Reading a Nanobody Interface on a Cupin Domain, One Mutation at a Time

The target is a cupin type-2 domain-containing protein from Chloroflexota, and the sequence may be one domain of it: METMVYPGWRELVTFSTEGPQPQGLLDAEGLKVVVAGLLPGQSIPPHPESLGIFHILEGKGWMTVAGERLAIEAGATVIVPGGVARGLEAQTQLAFMATRVAA

The binder is a nanobody, a single antibody domain that reaches its target mainly through three loops, CDR1, CDR2 and CDR3. The starting design is: QVQLAETGGGLVQPGGARTLSCAASESLSRLSAMGWYRQAPGKPRELVAEITWDGWTKYGDSLKGRFTISRDNAANTVNLQMNNLAPEDTALYYCNAVLDIRGEDYHYWGQGTQVTVSS

Predicted starting complex, target first:
């Protein structure tokens, strides 16, 4: 794997009325990094997935983790164990980076 | 209700390839995952491939490398490319969509499309 430098997230993130349009930064065996945006009121429904690391880049909203609704905002980091259902809901325009790791 | 329509099944010779496609109703932007399961006679339904909103993929044991799942968000379709097919791949293939409601996963299923690999 070579060293990679991406432009700032604002140049990578797409906001769409049709829902999240993730932009891949890394797609390797057992490891995926994306940046994505949600317009106010949009969501990613909760779903059990591999270990997830979420960095909130802009905005406010909630993550639902194992049925518990947790407030999040820019600057937050959320780490969700593999197999635990998680989702996001945007209160304001929300930008985030998500890292997925194979269990 | 989410409605799913599979296409692409049929008869194929061993070593052949086939692409299955699943078209979803216009409401699929709310889905956390879509994928394919299969069921051969006398066997339980098993995962073939799943793809999440962010493009993460998961495959059934020993299927990665031969089978590739992809998602077209604009078309609300999910495709399964199957290569190097063998008689053991003969099964009814179901498109699946996953919707979480209040922390519970709900699975929606197509009617299935038969893939038959001649022995």
């Amino acid at each position: 794997m070579e060293t990679m430098v991406y432009p700032g997230w604002r140049e990578l993130v797409t906001f769409s009325t049709e829902g999240p349009q993730p932009q891949g930064l890394l797609d390797a065996e057992g490891l995926k990094v994306v940046v994505a945006g949600l317009l106010p009121g949009q969501s990613i429904p909760p779903h059990p997935e591999s270990l997830g690391i979420f960095h909130i880049l802009e905005g406010k909203g909630w993550m639902t983790v194992a049925g518990e609704r947790l407030a999040i905002e820019a600057g937050a980091t959320v780490i969700v164990p593999g197999g635990v259902a998680r989702g996001l809901e945007a209160q304001t325009q929300l930008a985030f980076m998500a890292t997925r790791v194979a269990a | 209700q989410v409605q799913l329509a599979e296409t692409g099944g049929g008869l194929v010779q061993p070593g052949g390839a086939r692409t299955l496609s699943c078209a979803a109703s216009e409401s699929l932007s709310r889905l956390s995952a879509m994928g394919w399961y299969r069921q051969a006679p006398g066997k339980p339904r098993e995962l073939v491939a799943e793809i999440t909103w962010d493009g993460w993929t998961k495959y059934g044991d020993s299927l990665k490398g031969r089978f590739t799942i992809s998602r077209d968000n604009a078309a609300n379709t999910v495709n399964l490319q199957m290569n190097n097919l063998a008689p053991e791949d003969t099964a009814l293939y179901y498109c699946n969509a996953v919707l979480d409601i209040r922390g519970e996963d709900y699975h929606y299923w197509g009617q299935g499309t038969q893939v038959t690999v001649s022995s």

Residues are numbered sequentially along each chain as shown. Every structure and every outcome below is computed, not measured, so nothing here shows that any design really binds.

The site on the target combines strands and loops. Its strand residues include Leu31, Lys32, Val34, Ala36, Ile44, Phe96, Ala98 and Arg100. Around them lie loop residues such as Pro20, Pro22, Pro45, Pro46, His47, Pro48 and Glu49. It is therefore largely greasy and rich in proline, with a few charges.

In the starting model, CDR2 of the binder covers the strands. Its Trp53 sits against Pro22, Ala36, Ile44 and Phe96, its Trp56 lies over Leu31, Lys32 and Arg100, and its Asp54 forms a salt bridge with the target's Arg100. CDR1 and CDR3 of the binder meet the loop that runs from Pro45 to Pro48.

Each mutation below is made on the best design so far. Try to guess each answer before reading on.

1. Is the G55L variant better, worse, or the same as the starting design for binding the target? Better, according to the prediction, so G55L is carried forward. Position 55 is in the binder's CDR2, between Asp54 and Trp56. Gly55 has no side chain and only grazes the target's Lys32, whereas Leu55 rests against Pro22. Nearby, the binder's Trp53 gives up Pro22 and gains Ala98, and the binder's Ala33 loses its contact with His47. A likely reason for the gain is that a greasy side chain now covers a greasy proline.

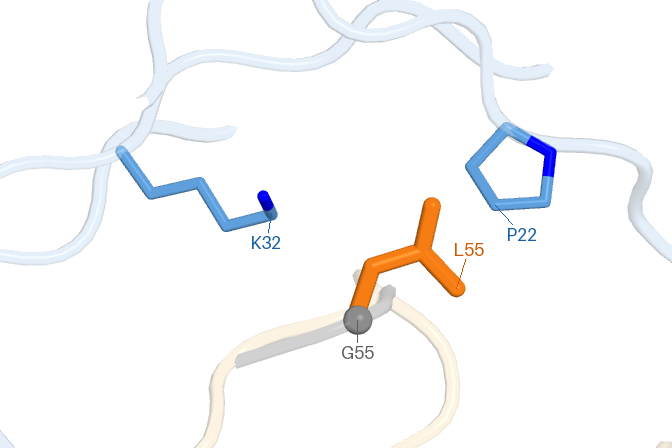
Close-up of G55L, with the old side chain in gray, the new one in orange and the target's Pro22 and Lys32 in blue. Dashes in these pictures mark polar contacts in a single prediction; the text counts only contacts that most of the models share.

2. Is the S32N variant an improvement over the best design so far? No, the prediction makes it a step backward, and Ser32 stays. This CDR1 residue of the binder lies against the target's His47. Asn32 is larger and still polar, but the model doesn't settle on a position for it, so no new contact can be read with confidence. The likely cost is the loss of a small, well-placed contact with His47, without a dependable replacement.

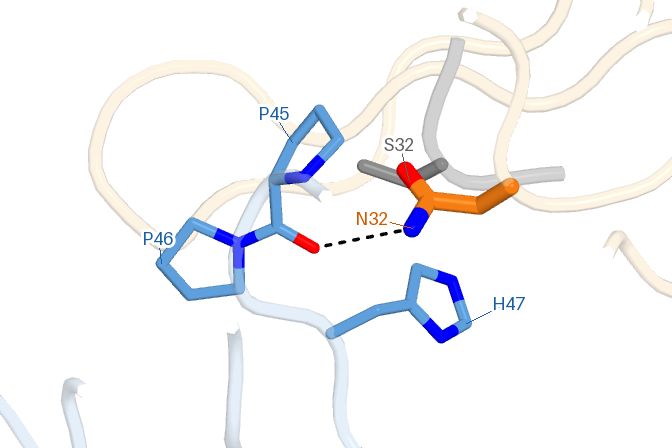
Close-up of S32N, with the target's Pro45, Pro46 and His47 drawn.

3. True or false: L31F strengthens binding to the target. False; predicted binding is essentially unchanged, and the best design so far keeps Leu31. Position 31 is in the binder's CDR1, at the margin of the interface. Leu31 only brushes the target's Pro45, and Phe31 does no more than that. Exchanging one greasy side chain for a larger one probably matters little here because neither has much of the target to cover.

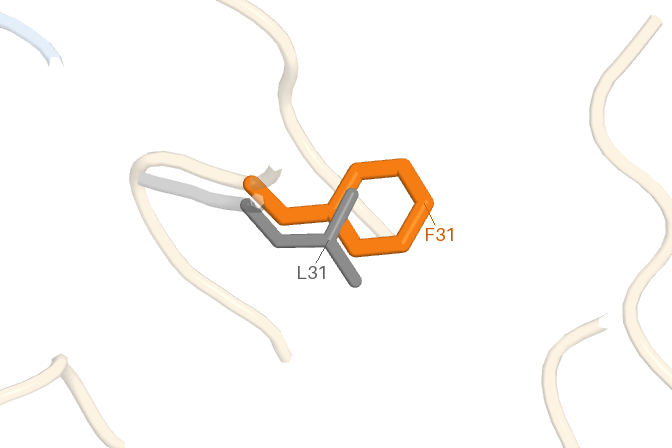
Close-up of L31F, where no target residue is close enough to be drawn.

4. Estimate whether T52G improves, impairs, or maintains binding. It likely impairs binding, so Thr52 is kept. Thr52 is in the binder's CDR2, where it makes slight contact with the target's His47, Glu49 and Arg100. Gly52 has no side chain to offer them, and its placement in the model is uncertain. The prediction suggests that even these light touches are worth having, though the contacts alone can't show how much each one contributes.

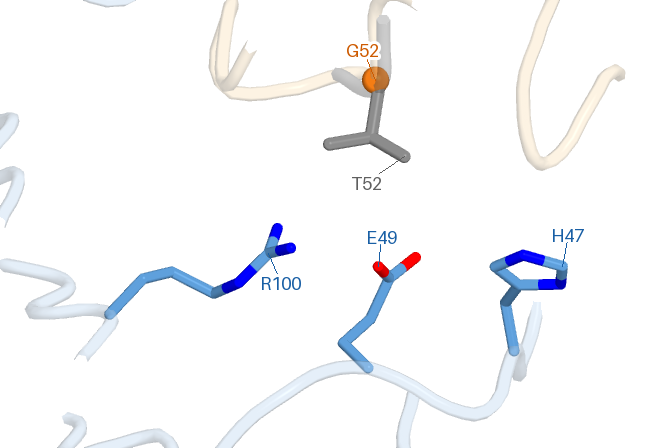
Close-up of T52G, with the target's His47, Glu49 and Arg100 drawn.

5. Is the D100W variant better, worse, or the same as the best design so far? Much better, by prediction, and D100W joins G55L in the design carried forward. Position 100 is in the binder's CDR3, facing the proline-rich loop. Asp100 touches only Pro46 of the target, while Trp100 reaches Pro46, His47, Pro48 and Ala85. Two hydrogen bonds also appear in CDR2: the binder's Thr52 now bonds to Arg100 of the target, and the backbone of Leu55 bonds to Lys32. The large gain probably comes in good part from a broad aromatic surface replacing a small charged one on greasy ground.

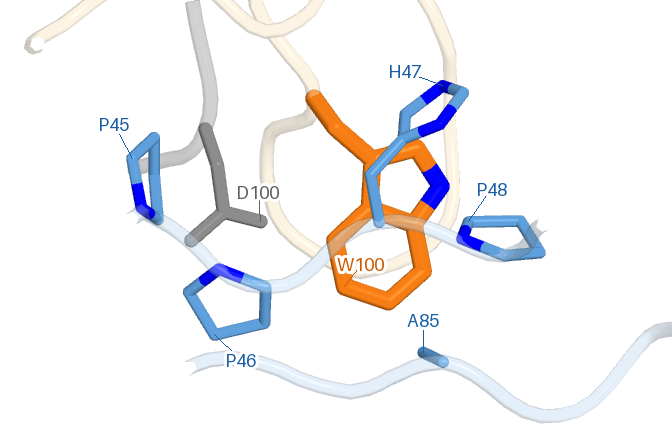
Close-up of D100W, with the target's Pro45, Pro46, His47, Pro48 and Ala85 drawn.

6. The best design so far now has Trp100. On this background, is the S32N variant an improvement? Yes, it is a predicted improvement, and S32N is carried forward. Ser32 of the binder's CDR1 lies against His47 of the target. Asn32 keeps that contact, and its side chain adds hydrogen bonds to the backbone of Pro45 and Pro46. The same mutation was predicted to do harm before Trp100 was present. Trp100 may help to settle this part of the interface, but the contacts don't prove it. What can be said is that the value of Asn32 depends on its surroundings.

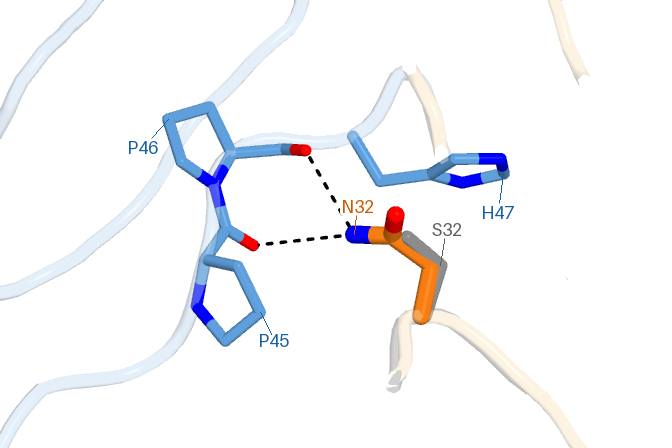
Close-up of S32N on the design with Trp100, with the target's Pro45, Pro46 and His47 drawn.

7. True or false: D105Y strengthens binding to the target. False; predicted binding gets much weaker, and Asp105 stays. Position 105 is near the end of the binder's CDR3, where Asp105 hydrogen-bonds to the target's His47. Tyr105 is bulky, aromatic and uncharged, and the model can't place it reliably. The loss of a negative charge beside a histidine is a plausible reason for the drop.

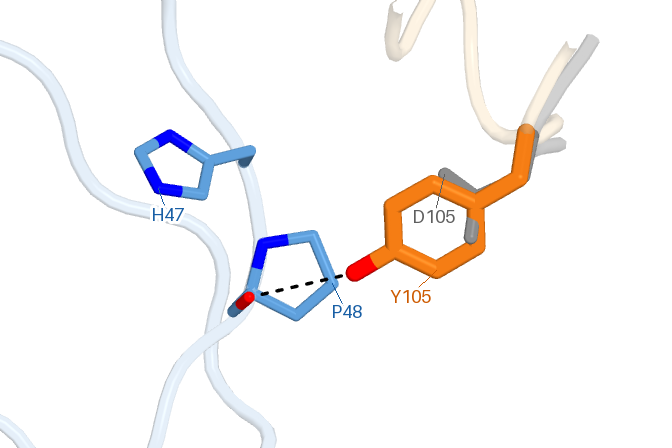
Close-up of D105Y, with the target's His47 and Pro48 drawn.

8. Estimate whether W100E improves, impairs, or maintains binding. It likely impairs binding, and severely, so Trp100 remains. In the binder's CDR3, Trp100 covers Pro46, His47, Pro48 and Ala85 of the target. Glu100 has no clear position in the model, so none of that coverage can be counted on. A charged side chain is probably a poor substitute for a large aromatic one here, in keeping with the gain predicted when Trp replaced Asp.

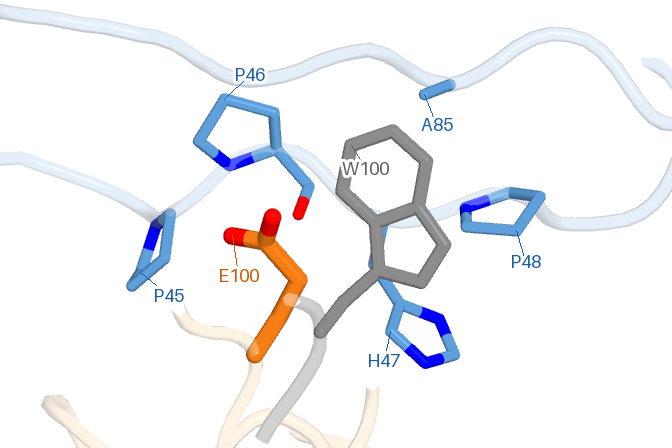
Close-up of W100E, with the target's Pro45, Pro46, His47, Pro48 and Ala85 drawn.

9. Is the N32V variant better, worse, or the same as the best design so far? Worse, the prediction says, and Asn32 is kept. In the binder's CDR1, Asn32 lies against His47 and hydrogen-bonds to the backbone of the target's Pro45 and Pro46. Val32 still lies against Pro45 and His47, but it has no polar group with which to make those bonds. Greasy contact alone evidently doesn't make up the difference in the model, which suggests that the hydrogen bonds matter.

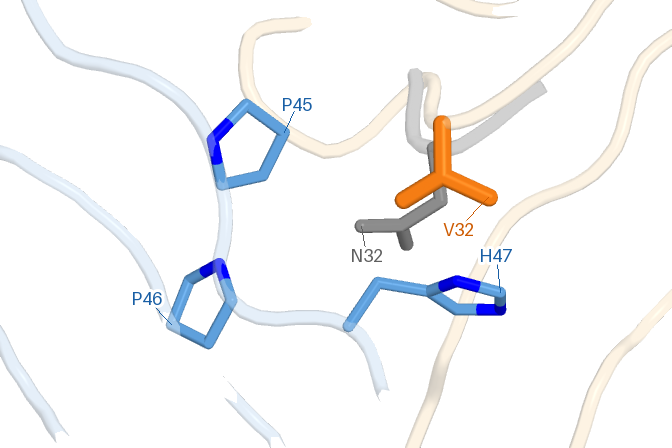
Close-up of N32V, with the target's Pro45, Pro46 and His47 drawn.

10. Is the L31E variant an improvement over the best design so far? No, it is a large step backward by prediction, and Leu31 stays. This CDR1 residue of the binder only skims the target's Pro45, and Glu31 holds no lasting contact at all. The binder's Ser27 gains a hydrogen bond to the backbone of Glu18 in the target, yet the design still falls. So small a lost contact doesn't explain so large a drop. A charge may simply be unwelcome where a greasy residue was, since uncharged Phe31 made no real difference.

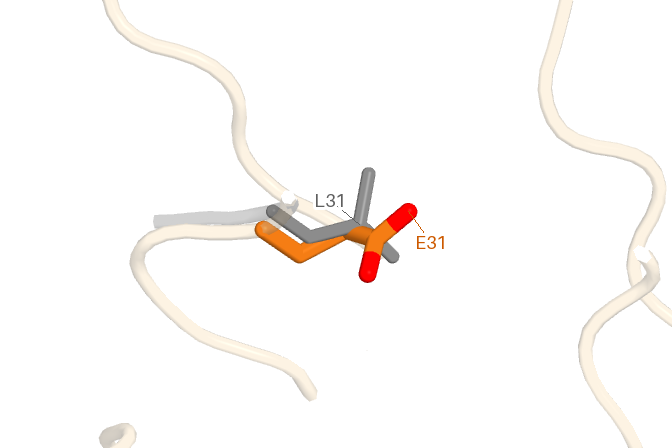
Close-up of L31E, where no target residue is close enough to be drawn.

11. True or false: S29G strengthens binding to the target. False; binding is predicted to get weaker, and Ser29 is retained. Ser29, in the binder's CDR1, rests against the target's Pro20. Gly29 only grazes Pro20, Ser43 and Pro45. Around it, the binder's Asn73 exchanges a hydrogen bond to the backbone of Pro20 for contact with Gln21, and Ser27 gains a bond to the backbone of Glu18. Losing the side chain at position 29 probably loosens the hold on Pro20, and the new contacts don't make up for it.

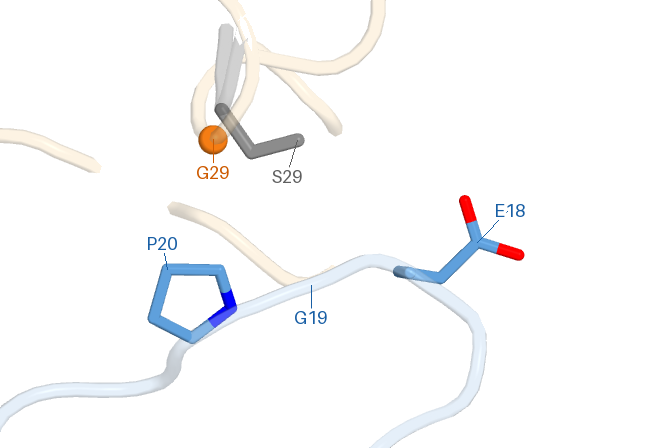
Close-up of S29G, with the target's Glu18, Gly19 and Pro20 drawn.

12. Estimate whether L55Y improves, impairs, or maintains binding. It likely impairs binding, so Leu55 stays. In the binder's CDR2, Leu55 covers Pro22 of the target, and its backbone hydrogen-bonds to Lys32. Tyr55 keeps both contacts and adds a side-chain hydrogen bond to the backbone of Pro22. The binder's Trp53 also gains Pro22, and Asp54 gains Val34. On contacts alone this should look at least as good, so they don't explain the predicted loss.

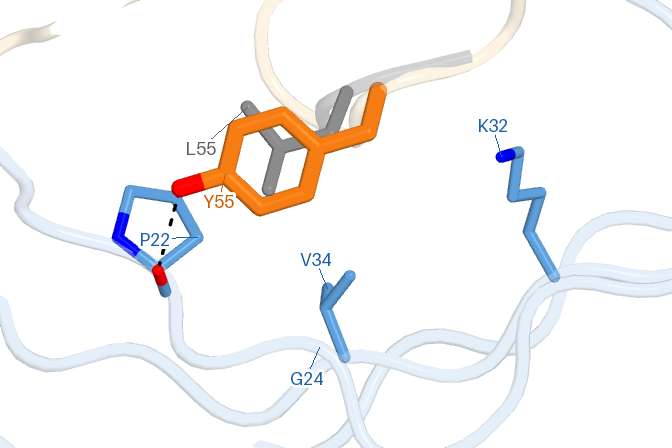
Close-up of L55Y, with the target's Pro22, Gly24, Lys32 and Val34 drawn.

13. Is the D105Q variant better, worse, or the same as the best design so far? Much worse, in the prediction, and Asp105 remains. In the binder's CDR3, Asp105 hydrogen-bonds to His47 of the target. Gln105 is polar and could in principle form hydrogen bonds too, but the model gives it no dependable position. Since Gln is polar but uncharged, the result fits the idea that the negative charge matters here.

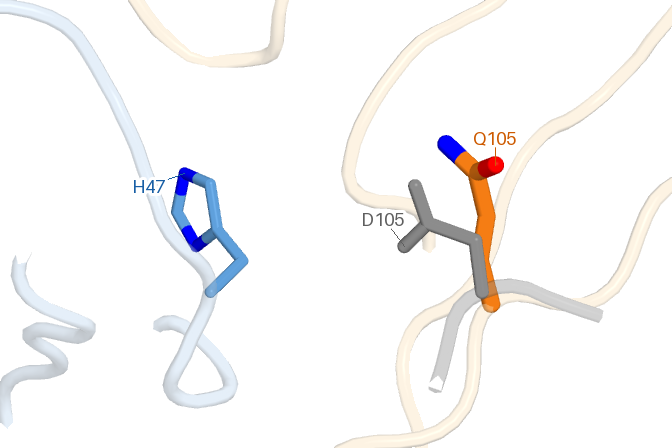
Close-up of D105Q, with the target's His47 drawn.

14. Is the S29N variant an improvement over the best design so far? No, it is predicted to be on par, and the design keeps Ser29. Both side chains at this CDR1 position of the binder rest against the target's Pro20. Asn29 also hydrogen-bonds to the backbone of Glu18, but that extra bond brings no visible gain. The shared contact with Pro20 may be what counts, which agrees with the loss predicted for Gly29.

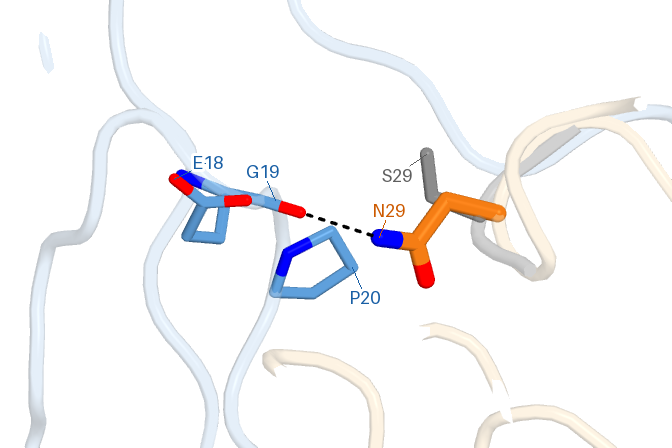
Close-up of S29N, with the target's Glu18, Gly19 and Pro20 drawn.

15. True or false: L55K strengthens binding to the target. False; the prediction is weaker binding, and Leu55 is kept. Lys55, in the binder's CDR2, still lies against Pro22 of the target, but the backbone hydrogen bond to Lys32 is gone. The binder's Ser29 also loses its contact with Pro20. Placing a positive charge near the target's own Lys32 is a likely part of the cost.

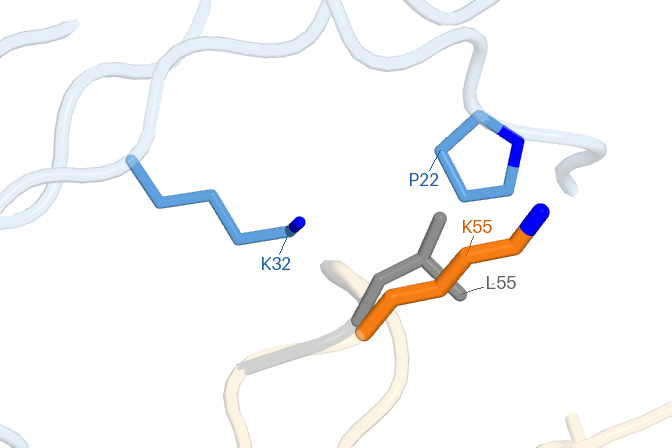
Close-up of L55K, with the target's Pro22 and Lys32 drawn.

16. Estimate whether D105S improves, impairs, or maintains binding. It likely impairs binding, by a wide margin, so Asp105 stays. In the binder's CDR3, Asp105 hydrogen-bonds to the target's His47. Ser105 is small, polar and uncharged, and its position in the model is unclear. Bulky Tyr, polar Gln and small Ser all fail here by prediction, and what they share is the absence of Asp's negative charge.

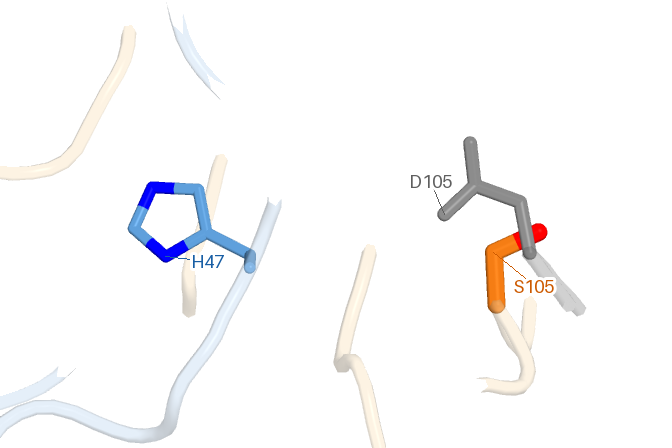
Close-up of D105S, with the target's His47 drawn.

The best design overall carries G55L/D100W/S32N, and it is predicted to bind far better than the starting design: QVQLAETGGGLVQPGGARTLSCAASESLSRLNAMGWYRQAPGKPRELVAEITWDLWTKYGDSLKGRFTISRDNAANTVNLQMNNLAPEDTALYYCNAVLWIRGEDYHYWGQGTQVTVSS

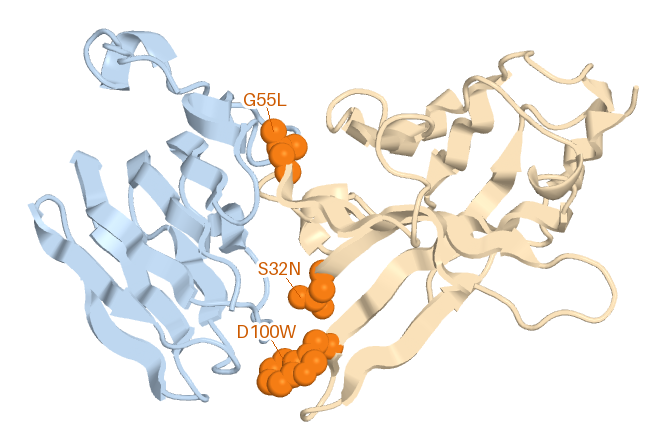
The whole final complex, with the target in pale blue, the binder in pale orange and the side chains that differ from the start as orange spheres.

What does this target want from a binder? The predictions favor a large aromatic side chain at position 100, spread over Pro46, His47, Pro48 and Ala85; Asp and Glu both do much worse there. At position 105 they favor Asp beside His47, and none of the three uncharged replacements holds up.

Position 32 favors Asn, which can bond to the backbone of Pro45 and Pro46 while touching His47. That advice holds only with Trp100 in place, because Asn32 was predicted to hurt without it. Position 55 favors Leu over Pro22. Gly leaves the proline uncovered, Lys brings an unhelpful charge, and Tyr falls short for reasons the contacts don't reveal.

Smaller contributions count as well. Position 29 needs a side chain that reaches Pro20, and Ser and Asn serve about equally. Position 52 should keep Thr rather than Gly. Position 31 tolerates Leu or Phe but not the charge of Glu.

Trp53, Asp54 and Trp56 of the binder hold the strand side of the site in the final model, with Asp54 paired to Arg100. None of them was mutated, so their importance is inferred from contacts alone. In general, the predictions favor greasy or aromatic cover over the prolines, polar groups where the target's backbone is open to bonding, and a negative charge beside His47. They advise against charges on the greasy patches and against glycine where a side chain already makes contact.